Interviewer: The target is a DUF3718 domain-containing protein from Pseudoalteromonas: MKVLSFMFVLFLCFNADASGTVKTKIKSLWVNDLGADVVYLEPETPFQSVCNSNGSKYFIIHLDRKNMSEVYSMALAAYMSDMEVNVGGKNECSGTNEVLRYMYLKR

The starting nanobody, numbered sequentially, is: EVKLVESGGGLVQPGGSLRLSCAASGSISSLLAIGWYRQTPGKQRDLVADILLNDDENYGDSVKGRFTISRDNTKNTVYLQMNSLKPEDTAVYYCYGVDDDNNQYWGQGTQVTVSS

Modelled complex:
Amino acid sequence: MKVLSFMFVLFLCFNADASGTVKTKIKSLWVNDLGADVVYLEPETPFQSVCNSNGSKYFIIHLDRKNMSEVYSMALAAYMSDMEVNVGGKNECSGTNEVLRYMYLKR
Amino acid sequence: EVKLVESGGGLVQPGGSLRLSCAASGSISSLLAIGWYRQTPGKQRDLVADILLNDDENYGDSVKGRFTISRDNTKNTVYLQMNSLKPEDTAVYYCYGVDDDNNQYWGQGTQVTVSS
């Protein structure tokens, strides 16, 4: 009974369901050419997301949205300086990836 | 450490209104985001609304235009004003916050039931 209950709880209960948030260094930035104006931001630290039950690989920066080109500039600066950033999602999906809502740098 | 305590849940008729409160034991100005998620049995928690340290607000699609989040830093409290309530709004509502070290805080939840 305890073993079955433990397995049942582990199997059914453990997707924490907030918008993805992470404190991380940036592993990669990937920019496409024409079409969708997005940057794929890959954190070094895995993050949970409502957009994929197995976790998401990227936050998506929509460069056509207000202030998002500035966020991309912050991301590039953090990448080049090897700084950690706090990144949070908008609870909005682009495929299996979560749309970025905010980034901030803290020493 | 921040502790979050919800209040204001209860039974309300469809079309009615309810205001939830989330009191924090620490300063809510130390949280990057604070807000509300809800959960129905057997489902994942869904974002209802949150507010960032810079007052930027985000809402789940199903509550836009009906629910309003607000923050009172002097009372260290976040509110969720829920108007035009529907039976599908029935859920346990959790207060949630995240700080700048990515520590996540959850309240214990308050039940909201919308039923005739």

Designer: Every structure and outcome here is a prediction, and none rests on a binding measurement.

Interviewer: What does E57R/Y96P/D101S do to the nanobody?

Designer: It ranks lower than the starting design. In that parent, binder Tyr96 rests against target Ala18 and binder Asp101 pairs with target Lys23, while Glu57 in CDR2 hardly reaches the target. The mutant has no reliable pose, so the lost ring and altered charges are only possible causes.

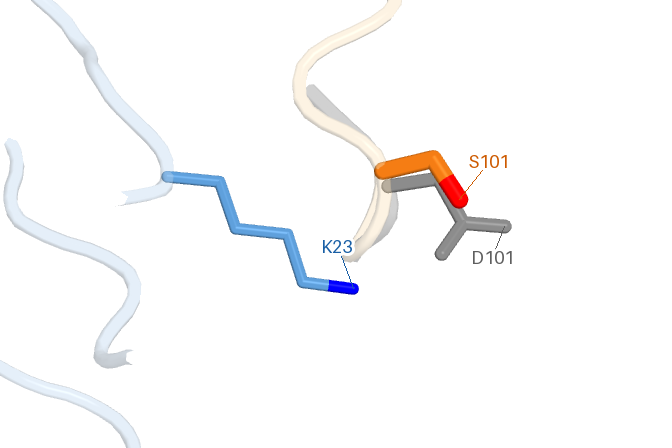
D101S beside target Lys23, with the old side chain gray, the new one orange and the target blue. These views use one predicted model apiece and draw its polar contacts as dashes; the discussion ignores those that don't recur across predictions.

Interviewer: And L52I/D56Y/D100T/D101Y?

Designer: Computed binding goes down sharply, with no dependable pose. The parent's aspartates form salt bridges with target Arg101, Lys106 and Lys23, which neutral replacements cannot keep. Binder Leu52, against target Arg101 and Tyr102, also changes shape.

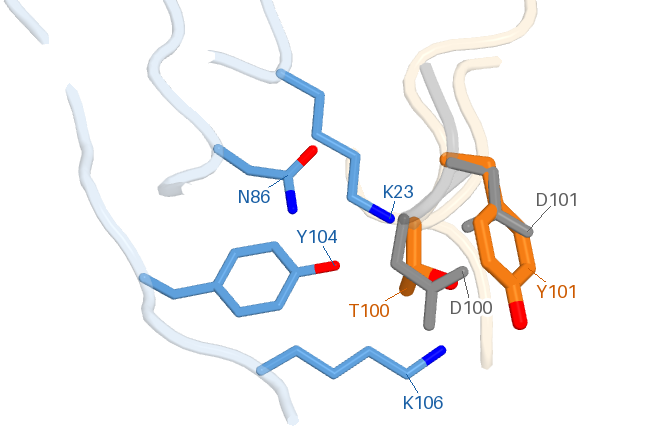
D100T/D101Y laid onto the parent's pose, with target Lys23, Asn86, Tyr104 and Lys106.

Interviewer: What about D56I/Y96F/Q104E?

Designer: It is predicted to be strongly deleterious and cannot be placed confidently. Isoleucine cannot reproduce binder Asp56's salt bridge to target Arg101. The other swaps remove a hydroxyl near target Ala18 and put a charge on target Thr21's hydrogen-bond partner.

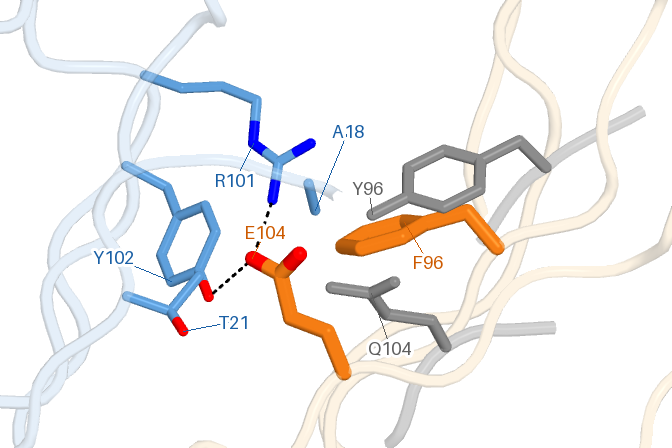
Q104E/Y96F with target Ala18, Thr21, Arg101 and Tyr102.

Interviewer: How does A33R/N58L fare?

Designer: It ranks higher and becomes the parent. In CDR1, Arg33 reaches the backbone of target Ser19 with a hydrogen bond, where alanine made no steady contact, despite lying near positively charged target Arg101. In CDR2, Leu58 gives up a hydrogen bond to target Lys90's backbone and lies against that residue and Arg101, whose long carbon stems plausibly suit leucine. Either swap could explain the gain.

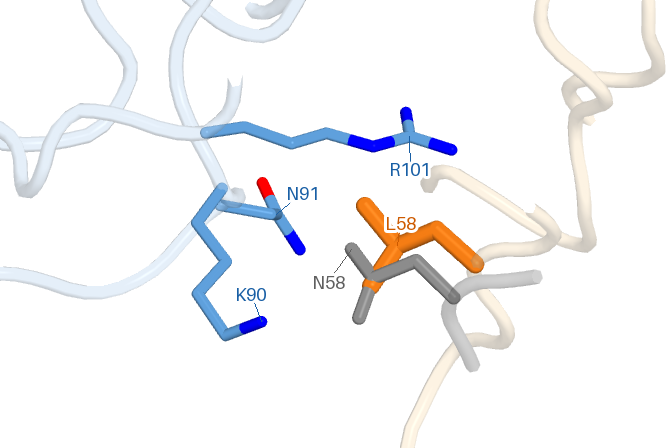
N58L with target Lys90, Asn91 and Arg101.

Interviewer: What happens with D50W/D99N?

Designer: It is computed to be very unfavorable, and its pose is uncertain. Binder Asp99 only grazes target Asn86, so the likelier cause is bulky tryptophan replacing binder Asp50, a salt-bridge partner of target Arg101.

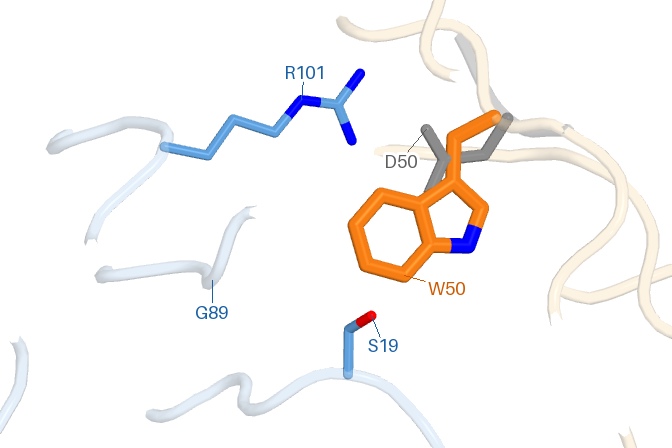
D50W laid onto the parent's pose, with target Ser19, Gly89 and Arg101.

Interviewer: And L52F/L58Y/V98I?

Designer: Computed binding goes down. Binder Phe52 keeps leucine's partners, binder Tyr58 hydrogen-bonds to target Lys90's backbone, and binder Ile98 still only brushes target Thr21. But the pose shifts, perhaps to fit the larger rings, gaining backbone bonds to target Tyr104 while losing bonds to target Ser19 and Arg101.

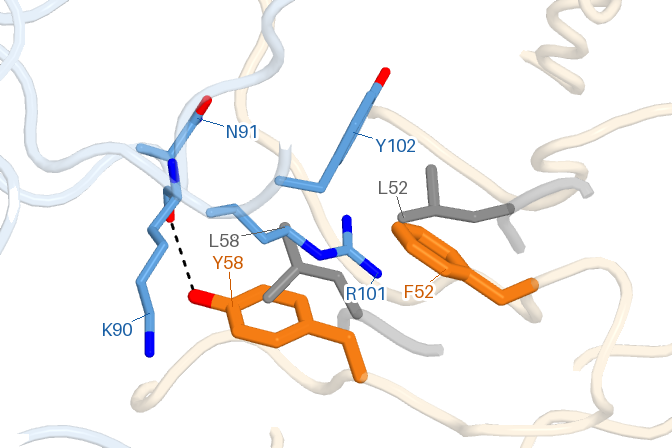
L58Y/L52F with target Lys90, Asn91, Arg101 and Tyr102.

Interviewer: What does L31F/L32I/N102Y do?

Designer: It is predicted to be beneficial and is carried forward. In CDR3, Asn102 contacts only target Thr21 and Val22. Tyrosine also spreads across target Lys23, Asn86, Val87 and Tyr102, hydrogen-bonding to that tyrosine and to the backbone of target Val87 and Gly88. A ring with a polar tip seems well suited to these strands, although the swap is not isolated. Binder Ile32 trades target Asn86 for Tyr102, binder Phe31 makes no steady contact, and binder Arg33 gains bonds to target Thr21 and Tyr102.

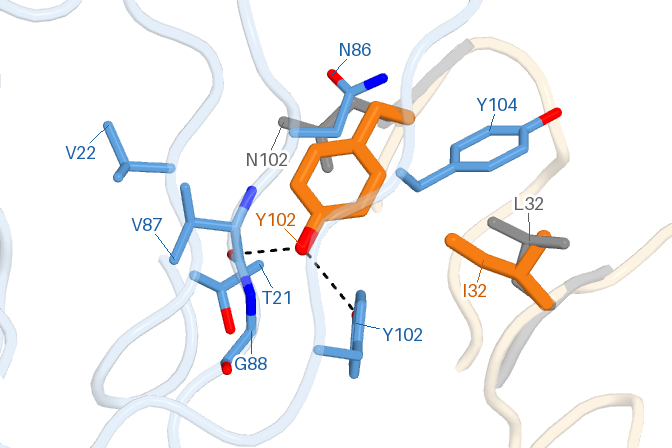
N102Y/L32I, with the old binder laid onto the new pose, beside target Thr21, Val87, Gly88, Tyr102 and Tyr104.

Interviewer: What about D100S/Y102W?

Designer: It ranks far lower. Tryptophan covers the same target residues but loses tyrosine's hydrogen bonds. Binder Ser100 keeps the backbone bonds to target Tyr104 and Lys106, but the salt bridge to that lysine becomes a hydrogen bond. Packing alone appears insufficient here.

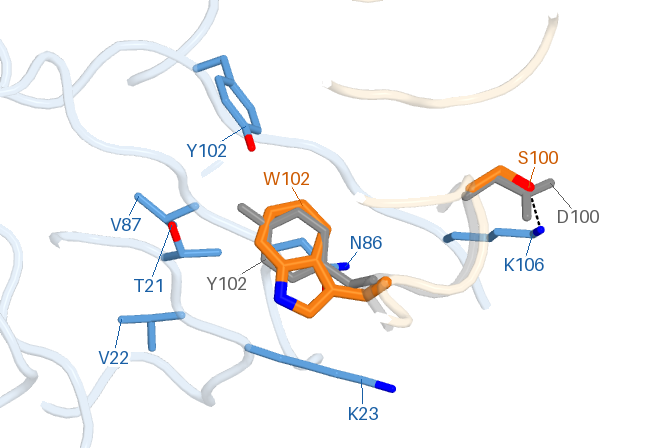
Y102W/D100S with target Thr21, Val87, Tyr102 and Lys106.

Interviewer: And Y96Q/Y102Q?

Designer: This pair is computed to be unfavorable. Binder Gln96 scarcely reaches target Ala18, which the ring covers in the parent. Binder Gln102 hydrogen-bonds to target Thr21 and Tyr104 but loses the stretch from Asn86 to Gly88, suggesting that a flexible amide cannot replace the ring's broad contact.

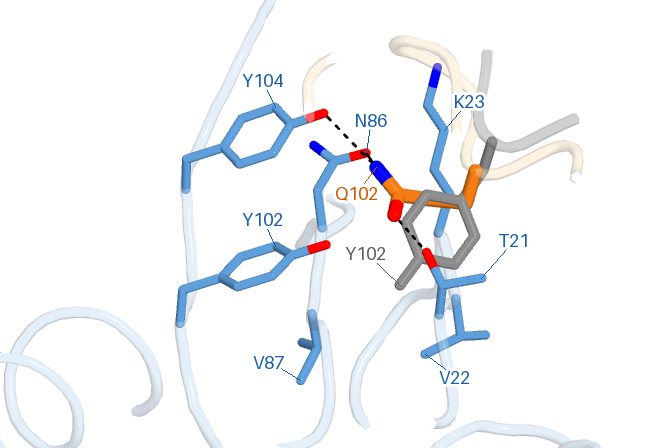
Y102Q, with the old binder laid onto the new pose, beside target Thr21, Asn86, Val87 and Tyr104.

Interviewer: How does I32T/D50S/D100P fare?

Designer: Computed binding drops steeply, and no trustworthy pose emerges. The mutant removes acids facing target Arg101 and Lys106 and puts a polar residue where binder Ile32 meets target Tyr102 and Tyr104. Proline also lacks a backbone NH, which could disrupt CDR3's backbone bonding.

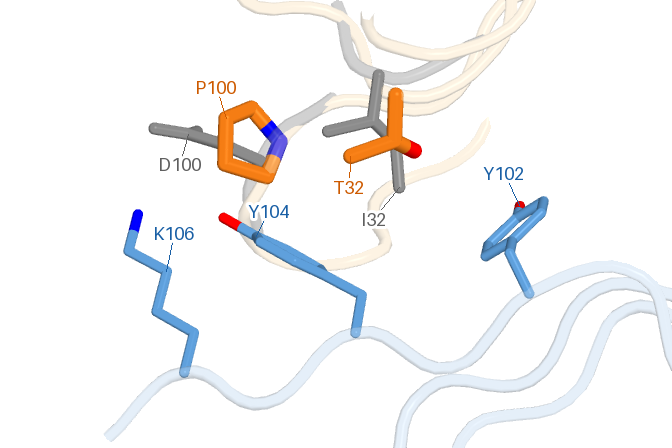
I32T/D100P laid onto the parent's pose, with target Tyr102, Tyr104 and Lys106.

Interviewer: What about I32F/R33L/E57L?

Designer: It is predicted to be strongly deleterious, with the pose unresolved. Leucine cannot make binder Arg33's hydrogen bonds to target Thr21 and Tyr102. That may matter more than losing the binder's peripheral Glu57, though its new Phe32 could contribute.

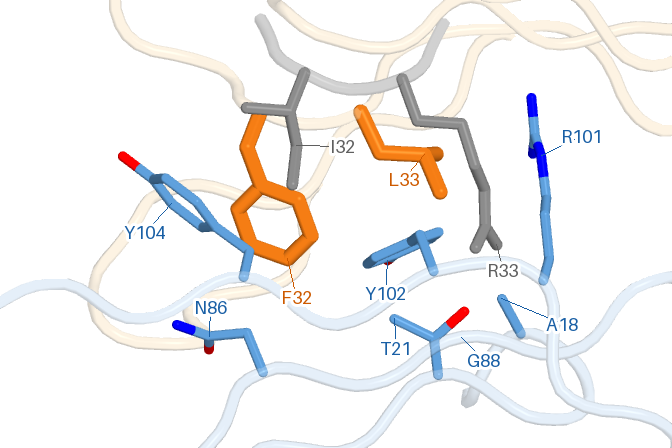
R33L/I32F with target Thr21, Arg101, Tyr102 and Tyr104.

Interviewer: And I34V/N54D/V98L/N103D?

Designer: Computed binding goes up, making this the parent. Binder Leu98 now nestles against target Thr21, which the shorter valine does not steadily reach, while binder Gln104 loses its packing there. The other swapped residues make no steady contact before or after. Their added negative charge might complement this basic site, but the contacts cannot apportion the credit.

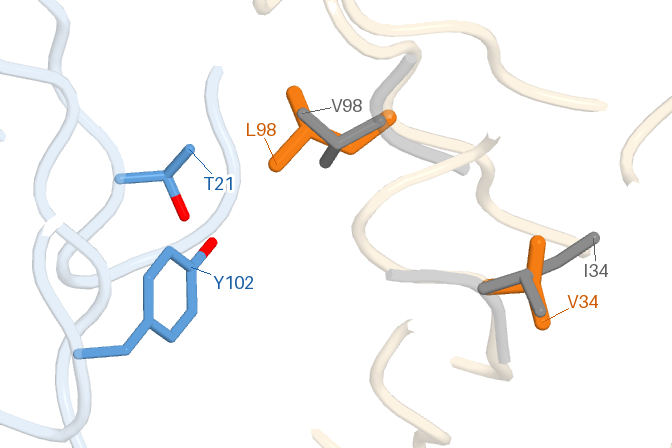
V98L/I34V with target Thr21 and Tyr102.

Interviewer: What does I32V/L58T/D100S/Y102I do?

Designer: It ranks far lower and has no reliable pose. Smaller side chains at binder positions 32 and 58 offer less packing surface, serine removes a charge facing target Lys106, and isoleucine lacks binder Tyr102's ring and hydroxyl. Any of these could contribute.

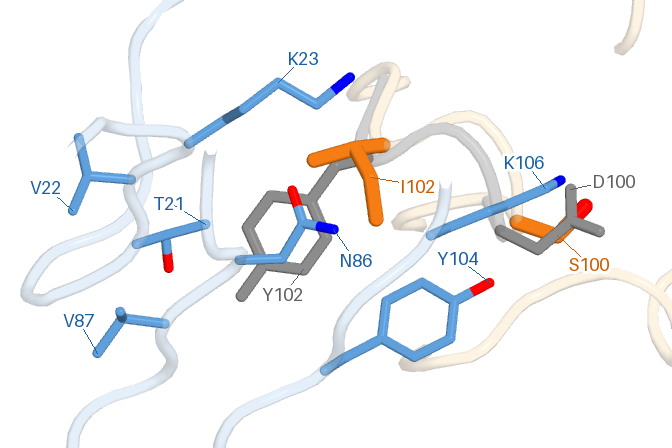
Y102I/D100S laid onto the parent's pose, with target Thr21, Val87, Tyr104 and Lys106.

Interviewer: And R33P/D54N/L58Y/Y102N?

Designer: It is computed to be very unfavorable. Binder Pro33 loses arginine's hydrogen bonds, and binder Asn102 retreats to target Thr21 and Val22, probably loosening the hold on the strands. Binder Tyr58 exchanges packing against target Lys90 and Arg101 for a bond to Asn91, while binder position 54 stays out of contact.

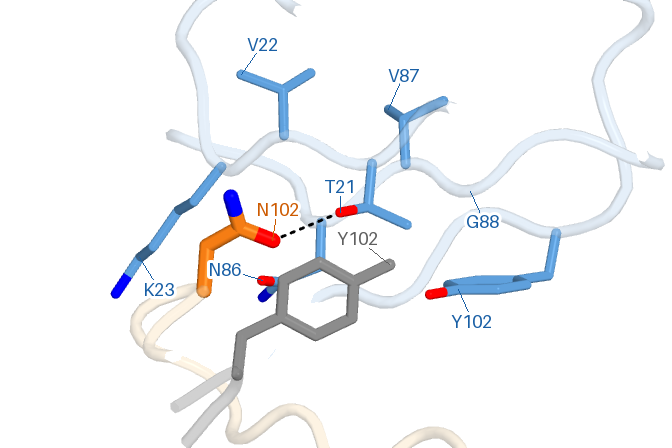
Y102N with target Thr21, Val22, Val87, Gly88 and Tyr102.

Interviewer: What happens with R33P/L52R/D56K/Y102Q?

Designer: Computed binding falls sharply, leaving no confident placement. Binder Leu52 and Asp56 both contact target Arg101, so positive replacements probably repel it. The binder also gives up Arg33 and Tyr102.

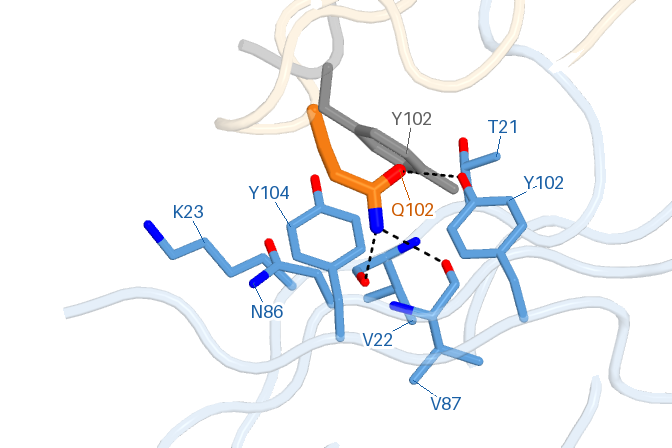
Y102Q with target Thr21, Asn86, Val87 and Tyr102.

Interviewer: How about R33Y/D100N?

Designer: This mutant ranks far lower, and its pose is uncertain. Asparagine resembles binder Asp100 in shape but cannot form its salt bridge to target Lys106. A rigid tyrosine may also miss binder Arg33's bonds to target Thr21 and Tyr102.

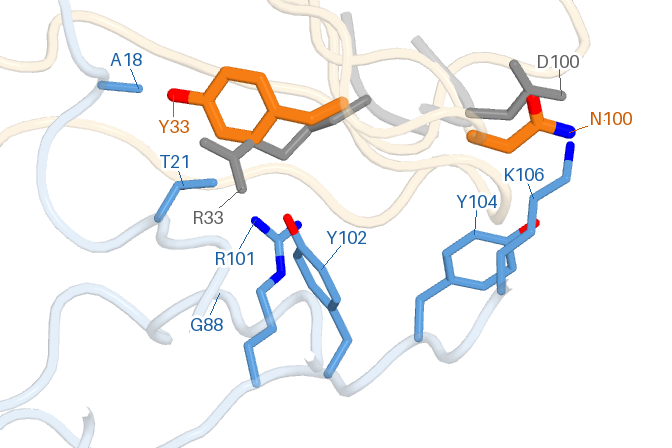
R33Y/D100N with target Thr21, Tyr102, Tyr104 and Lys106.

Interviewer: And R33F/D56N/D101H?

Designer: It is predicted to be strongly deleterious, without a dependable pose. Phenylalanine lacks arginine's hydrogen-bond donors, and the other swaps remove acids that pair with target Arg101 and Lys106 in this parent. Their effects cannot be separated.

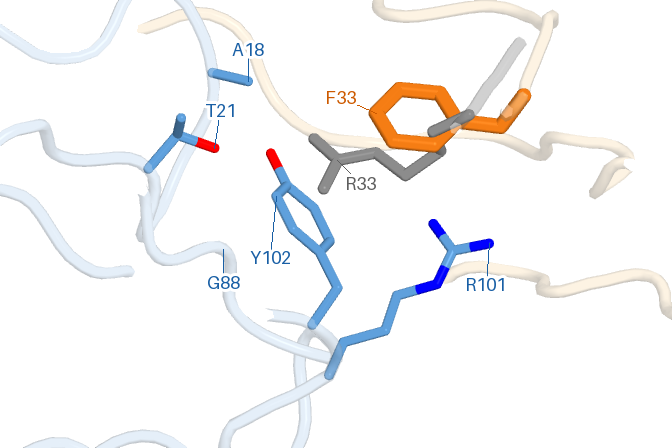
R33F with target Thr21, Arg101 and Tyr102.

Interviewer: What does I32F/D100E do?

Designer: It is predicted to be about neutral, so the parent stays. Binder Phe32 still lies against target Tyr102 and Tyr104. Binder Glu100 keeps a backbone bond to target Tyr104 and touches Lys106 without the salt bridge, while binder Tyr102 loses some contact with target Val87 and Gly88. That particular salt bridge thus seems dispensable, at least when the negative charge remains.

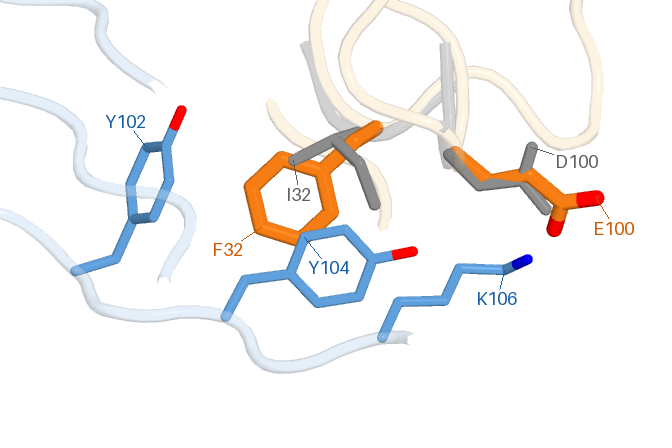
D100E/I32F with target Tyr102, Tyr104 and Lys106.

Interviewer: And I32L/R33V/L98I/Y102N?

Designer: Computed binding goes down a long way. Binder Ile98 still meets target Thr21, but binder Leu32 loses target Tyr102, and binder Val33 touches that ring without hydrogen-bonding. Binder Asn102 holds only target Val22 and Asn86, and the neighboring CDR3 aspartates lose backbone bonds, suggesting a less securely seated loop.

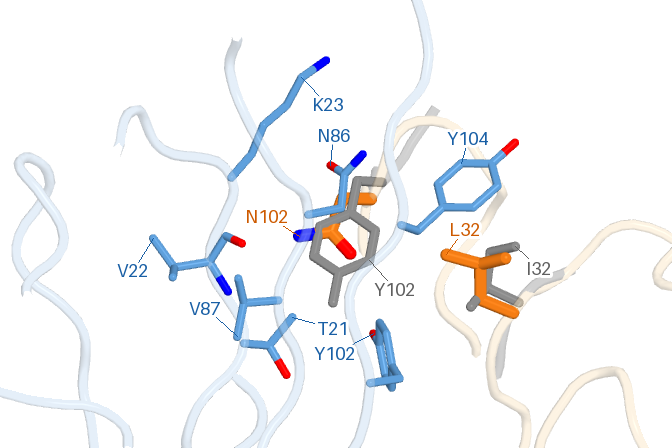
Y102N/I32L with target Val22, Asn86, Tyr102 and Tyr104.

Interviewer: Which design ranks highest overall?

Designer: The one carrying L31F/L32I/A33R/I34V/N54D/N58L/V98L/N102Y/N103D. It ranks far higher than the start, and its predicted interface is moderately confident. Its sequence is: EVKLVESGGGLVQPGGSLRLSCAASGSISSFIRVGWYRQTPGKQRDLVADILLDDDELYGDSVKGRFTISRDNTKNTVYLQMNSLKPEDTAVYYCYGLDDDYDQYWGQGTQVTVSS

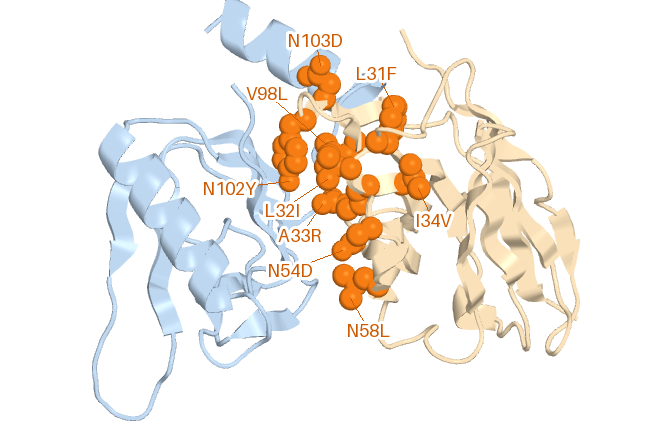
The final complex, with the target pale blue, the binder pale orange and side chains that differ from the start as orange spheres.

Interviewer: What does this target want from a binder?

Designer: The predictions favor tyrosine at binder position 102, combining broad packing with hydrogen bonds to the target's strands, and arginine at 33, bonding to target Thr21 and Tyr102. They favor acids at binder positions 50 and 56, facing target Arg101, and at 100 and 101, near target Lys106. Hydrophobic side chains complete the fit: binder Ile32 against target Tyr102 and Tyr104, binder Leu52 and Leu58 along target Arg101, and binder Leu98 against target Thr21.

Because the swaps come in groups, each preference is an inference. Taken together, the predictions argue against removing those acids, adding positive charge at binder positions 52 and 56, putting proline into the contacting loops, or replacing the binder's Arg33 or Tyr102.